The surface of acyl carrier protein covered by this binder is a patch of helices and connecting loops, rich in aspartate and glutamate. The target comes from Peptoniphilaceae, and the binder is an antibody Fv. All structures and outcomes described here are computed predictions, not assay measurements.

Target sequence: MRERILQLIADQFGRDVDELEEDMTFVDDLGADSIDIVELVMSIEDEFSIELEEDHLKELSTISDVIEYAKELNIEGE

Starting Fv: VH: QVQLVQSGAEVKKPGASVKVSCKASGYTFTDHAMSWVRQAPGQGLEWMGVIFSGGSTRYAQKLQGRVTMTTDTSTSTAYMELRSLRSDDTAVYYCARRRYTRLDVWGQGTTVTVSS VL: DIQMTQSPSSLSASVGDRVTITCRASEDIIFGLSWYQQKPGKAPKLLIYATDNLETGVPSRFSGSGSGTDFTLTISSLQPEDFATYYCQQGGSEWTFGQGTKLEIK

Antibody residues carry the prefix H: for the heavy chain or L: for the light chain, and target residues have no prefix. Numbering is sequential along each chain, not by an antibody convention. Each variant is compared with the parent, the best design up to that point.

The mutation H:S56D, in CDR-H2, is predicted to bind worse than the starting design. H:Ser56 hydrogen-bonds to Glu22 and rests against Asp23 in a target loop. Aspartate still touches this loop but brings a negative charge close to Glu21, Glu22 and Asp23, so repulsion is the likely cost.

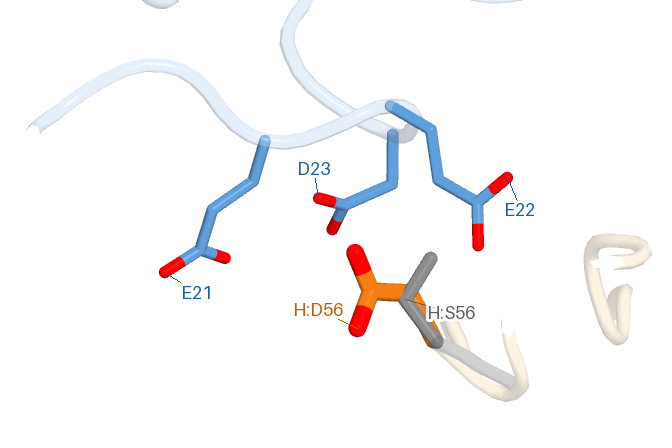
H:S56D beside Glu21, Glu22 and Asp23, with the old side chain in gray, the new one in orange and target residues in blue. Here and below, any dashes link polar atoms that lie close in one sampled model; the text follows the consensus of the predictions, so the two can differ.

In CDR-H3, H:Y100R scores far below the parent. H:Tyr100 lies against His56, Glu59, Leu60, Asp65, Glu68 and Tyr69, and hydrogen-bonds to Glu72. Arginine might seem suited to such acidic neighbors, but the calculation cannot place this variant reliably. Its contacts are therefore unknown, and loss of the ring is only a plausible explanation.

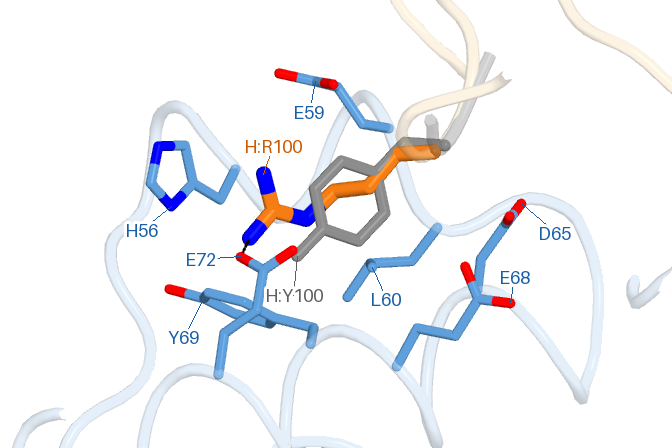
H:Y100R with nearby residues including His56, Tyr69 and Glu72.

H:Y100F, which removes only the hydroxyl, ranks worse. Phenylalanine preserves most of the packing but loses the hydrogen bond to Glu72 and the contact with His56, while L:Ser93 no longer rests against Asp28. The hydroxyl appears to contribute something that the ring alone cannot.

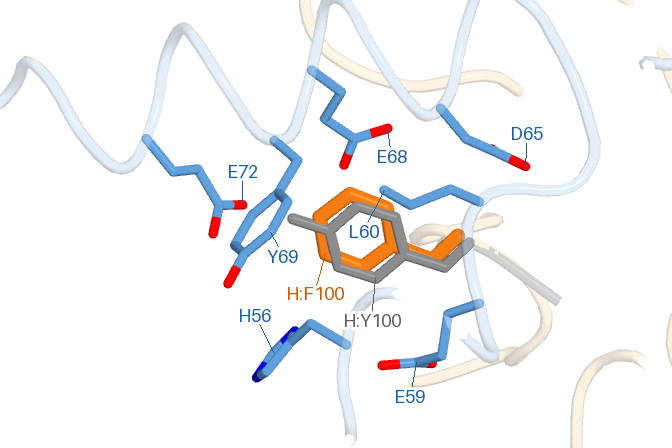
H:Y100F among His56, Leu60, Tyr69 and Glu72.

Also in CDR-H3, H:R98Y is strongly disfavored by the calculation. H:Arg98 forms a salt bridge with the helical residue Asp65, which neutral tyrosine cannot reproduce. No dependable binding geometry emerges for the variant, so the importance of that charge pair remains an inference.

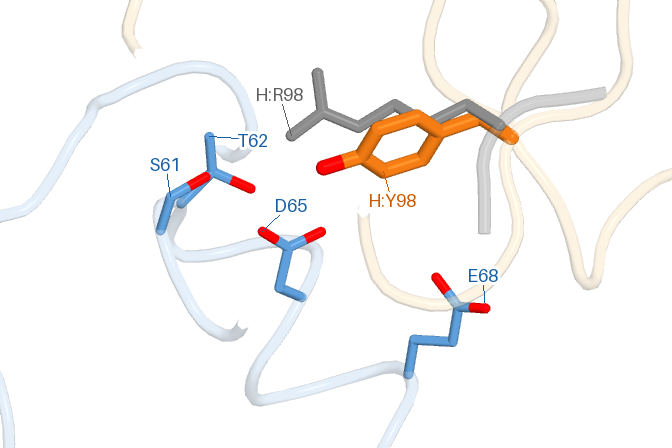
H:R98Y, laid onto the parent's pose, near Ser61, Thr62, Asp65 and Glu68.

The framework mutation L:Y49R gives a better predicted binder and becomes the parent. Where tyrosine simply leans on Glu59, arginine forms a salt bridge with it. Elsewhere, H:Arg99 gains a salt bridge to Glu68 and L:Asn53 comes into contact with Asp55. Matching the charge of Glu59 probably helps, perhaps together with these secondary adjustments.

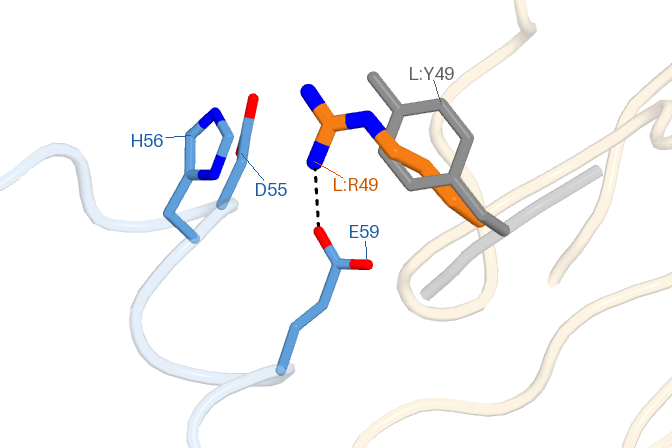
L:Y49R beside Asp55, His56 and Glu59.

With L:S93G, in CDR-L3, the ranking is essentially unchanged, and serine stays. L:Ser93 hydrogen-bonds to Thr25 and Asp28, whereas glycine hardly reaches either. H:Arg58 also loses its hydrogen bond to the Asp23 backbone. These bonds may be worth little on balance, since polar groups can bond to water instead.

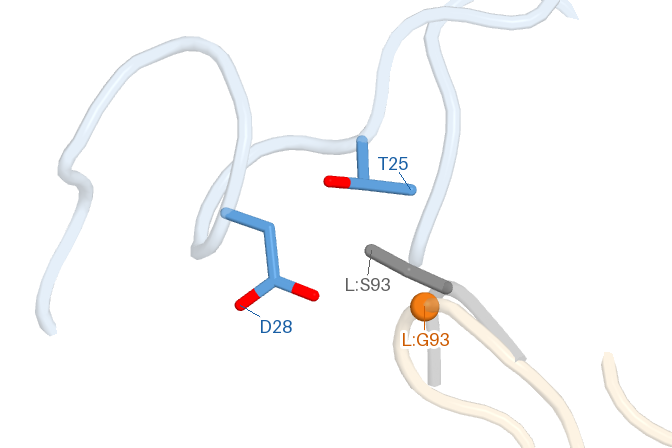
L:S93G next to Thr25 and Asp28.

The CDR-H1 variant H:D31N scores below the parent. H:Asp31 pairs with Lys71, a positive charge on a mostly acidic face. Asparagine is similar in size but neutral, and only grazes Glu68 and Lys71, which suggests that the charge is what matters.

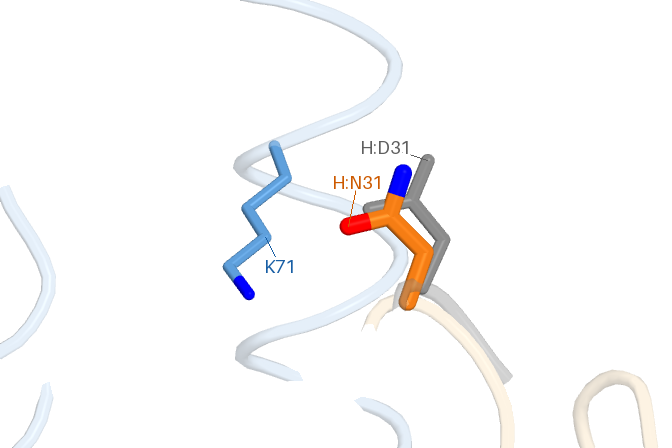
H:D31N opposite Lys71.

H:R102L, in CDR-H3, is a poorer predicted binder. The salt bridge from H:Arg102 to Glu59 disappears, and leucine makes little contact in its place. H:Tyr100 gains a backbone hydrogen bond to Glu68, but H:Arg99 loses its salt bridge to that residue. Even with L:Arg49 present, Glu59 seems to benefit from the heavy-chain arginine.

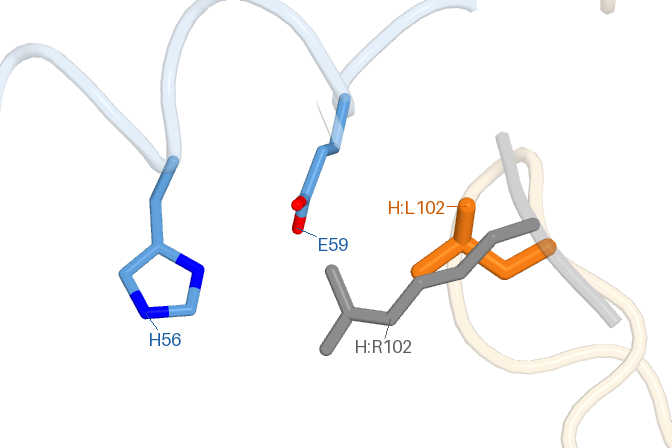
H:R102L near His56 and Glu59.

The calculation disfavors H:Y100W. Tryptophan touches the same residues as tyrosine but does not make the hydrogen bond to Glu72. The H:Arg99 salt bridge to Glu68 and the H:Arg58 bond to the Asp23 backbone are also lost. As with phenylalanine, aromatic packing alone appears to fall short.

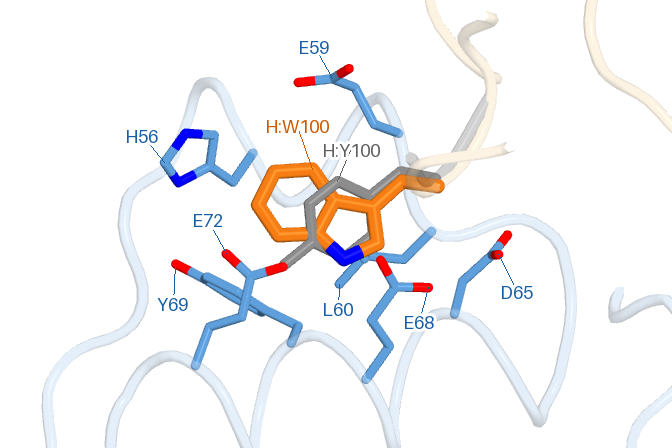
H:Y100W among His56, Leu60, Tyr69 and Glu72.

In CDR-L1, L:F31T ranks better and is carried forward alongside L:Y49R. Phenylalanine contacts Val27, Ile37, Lys58, Leu60 and Ser61, while the smaller threonine retains only Ser61. The contacts do not explain the gain. The ring may have been an awkward fit, but that is conjecture.

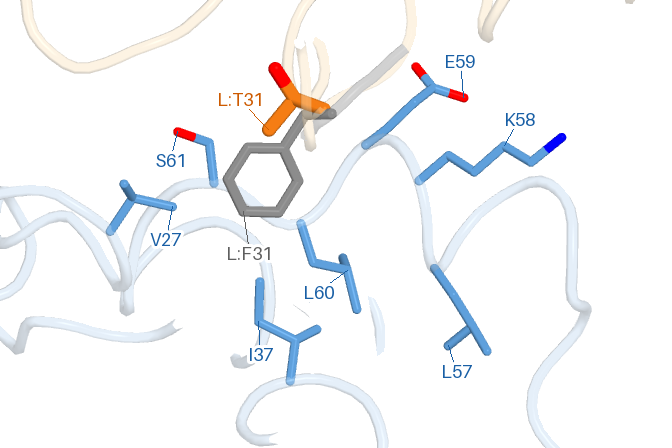
L:F31T with surrounding residues including Val27, Ile37, Lys58 and Ser61.

H:S56R is predicted to bind better, and this variant becomes the parent. Arginine gives up the serine side chain's hydrogen bond to Glu22 but keeps the backbone one, extends to Glu21 and forms a salt bridge with Asp23. Set beside the aspartate result, this points to charge complementarity with the acidic loop.

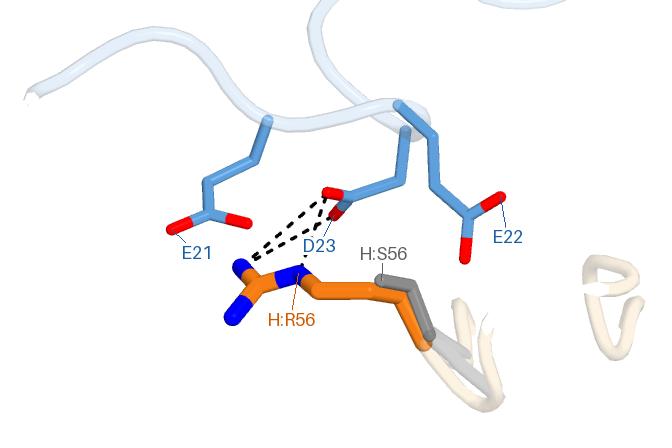
H:S56R beside Glu21, Glu22 and Asp23.

H:Y100K ranks far worse than the new parent. Lysine makes a salt bridge with Glu72 and a backbone hydrogen bond to Glu68, and it still touches Glu59 and Asp65. However, it loses the tyrosine's packing against His56, Glu68 and Tyr69. A thin, flexible cation apparently cannot replace a broad ring here, consistent with the arginine result.

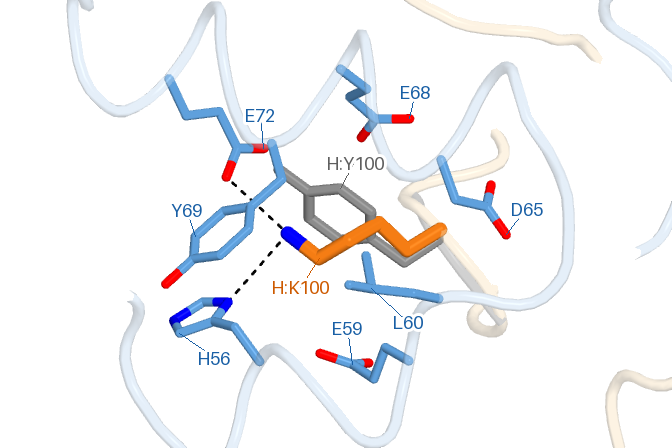
H:Y100K with nearby residues including His56, Glu68, Tyr69 and Glu72.

At the adjacent CDR-H3 position, H:T101Y scores far below the parent. Like threonine, tyrosine rests against Glu59, and the two main chains now share a hydrogen bond. H:Arg98 gains a bond to Ser61, L:Ile30 reaches Val27 and L:Ser93 adds a backbone bond to Asp28, while the salt bridge from H:Arg99 to Glu68 breaks. These contacts do not readily account for so large a drop, though the bulky ring may force an unfavorable rearrangement.

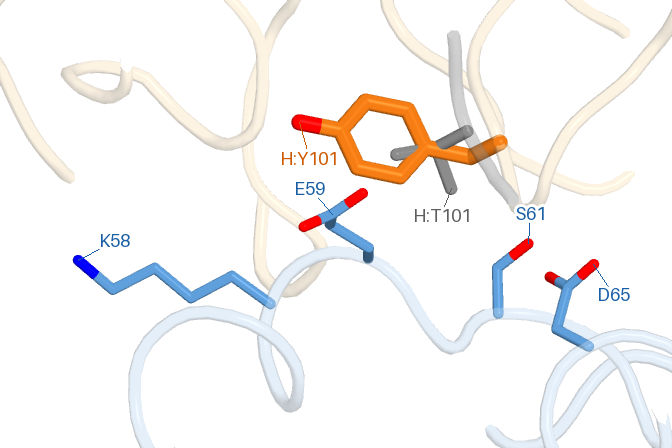
H:T101Y near Lys58, Glu59, Ser61 and Asp65.

H:T101P is predicted to bind much worse. Proline keeps the contact with Glu59, but H:Arg99 loses its salt bridge to Glu68, H:Tyr100 leaves His56 and L:Arg49 no longer lies snugly against Glu59. Both replacements at this position disturb other residues, suggesting that threonine suits the loop conformation that positions its neighbors.

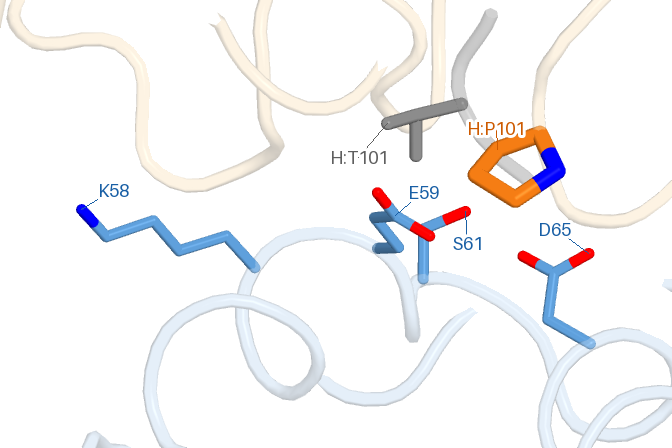
H:T101P near Lys58, Glu59, Ser61 and Asp65.

Back in CDR-H2, H:R56T is disfavored by the calculation. Threonine hydrogen-bonds to Glu22 much as the original serine does, but gives up the salt bridge to Asp23 and the contact with Glu21. H:Arg58 also loses its packing against Asp23 and its bond to that residue's backbone. A hydroxyl again seems less useful than a long cation.

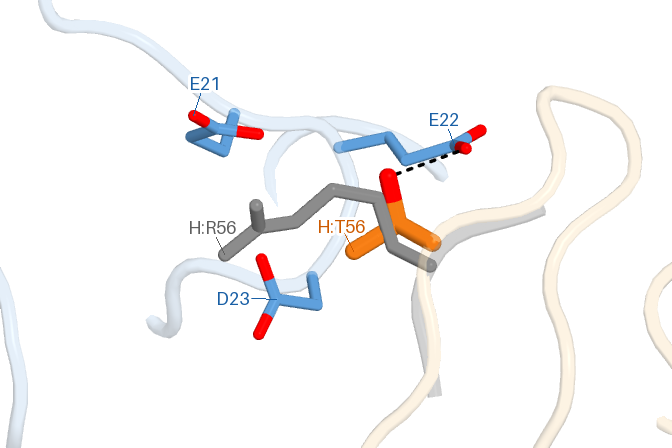
H:R56T beside Glu21, Glu22 and Asp23.

H:D31S yields a far poorer predicted binder. Serine loses the salt bridge to Lys71 and merely brushes Glu68, and L:Asn53 loses contact with Asp55. Both neutral replacements for H:Asp31 thus rank below their parents, supporting a role for the negative charge.

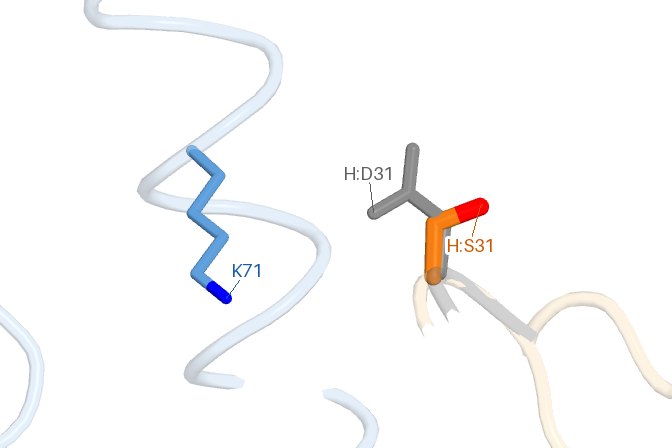
H:D31S opposite Lys71.

The best design overall combines L:Y49R/L:F31T/H:S56R. It ranks far better than the starting Fv, and its interface is predicted with confidence.

Final Fv: VH: QVQLVQSGAEVKKPGASVKVSCKASGYTFTDHAMSWVRQAPGQGLEWMGVIFSGGRTRYAQKLQGRVTMTTDTSTSTAYMELRSLRSDDTAVYYCARRRYTRLDVWGQGTTVTVSS VL: DIQMTQSPSSLSASVGDRVTITCRASEDIITGLSWYQQKPGKAPKLLIRATDNLETGVPSRFSGSGSGTDFTLTISSLQPEDFATYYCQQGGSEWTFGQGTKLEIK

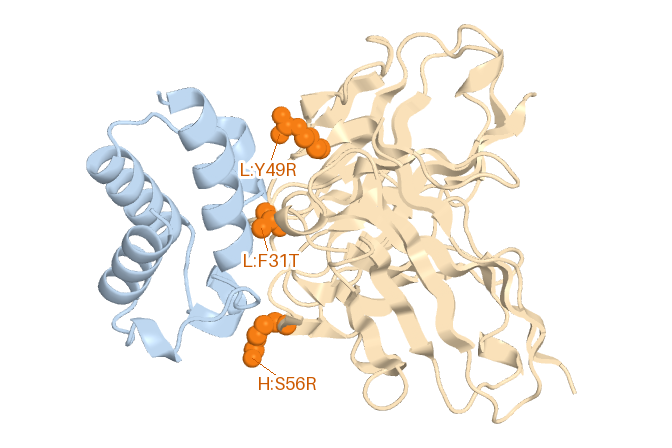
The whole final complex, with the target in pale blue, the binder in pale orange and the side chains that differ from the start as orange spheres.

The predictions favor a binder that answers this target's charges position by position. Arginine suits H:56 against Asp23, H:98 against Asp65, and both H:102 and L:49 against Glu59. H:Arg58, paired with Asp23 and Asp29, and H:Arg99, paired with Glu68 and Glu72, extend the pattern, although neither is mutated here. Opposite Lys71 the preference reverses, and H:31 is best left as aspartate.

Shape also matters in the predictions. Tyrosine is favored at H:100, where it supplies both a ring for packing and a hydroxyl for Glu72. Threonine is preferred to tyrosine or proline at H:101 and to phenylalanine at L:31, while L:93 tolerates glycine. The changes to avoid are placing an acid beside the Glu21 to Asp23 loop, neutralizing the charge pairs tested here, trading H:Tyr100 for a cation, and adding bulk or rigidity at H:101.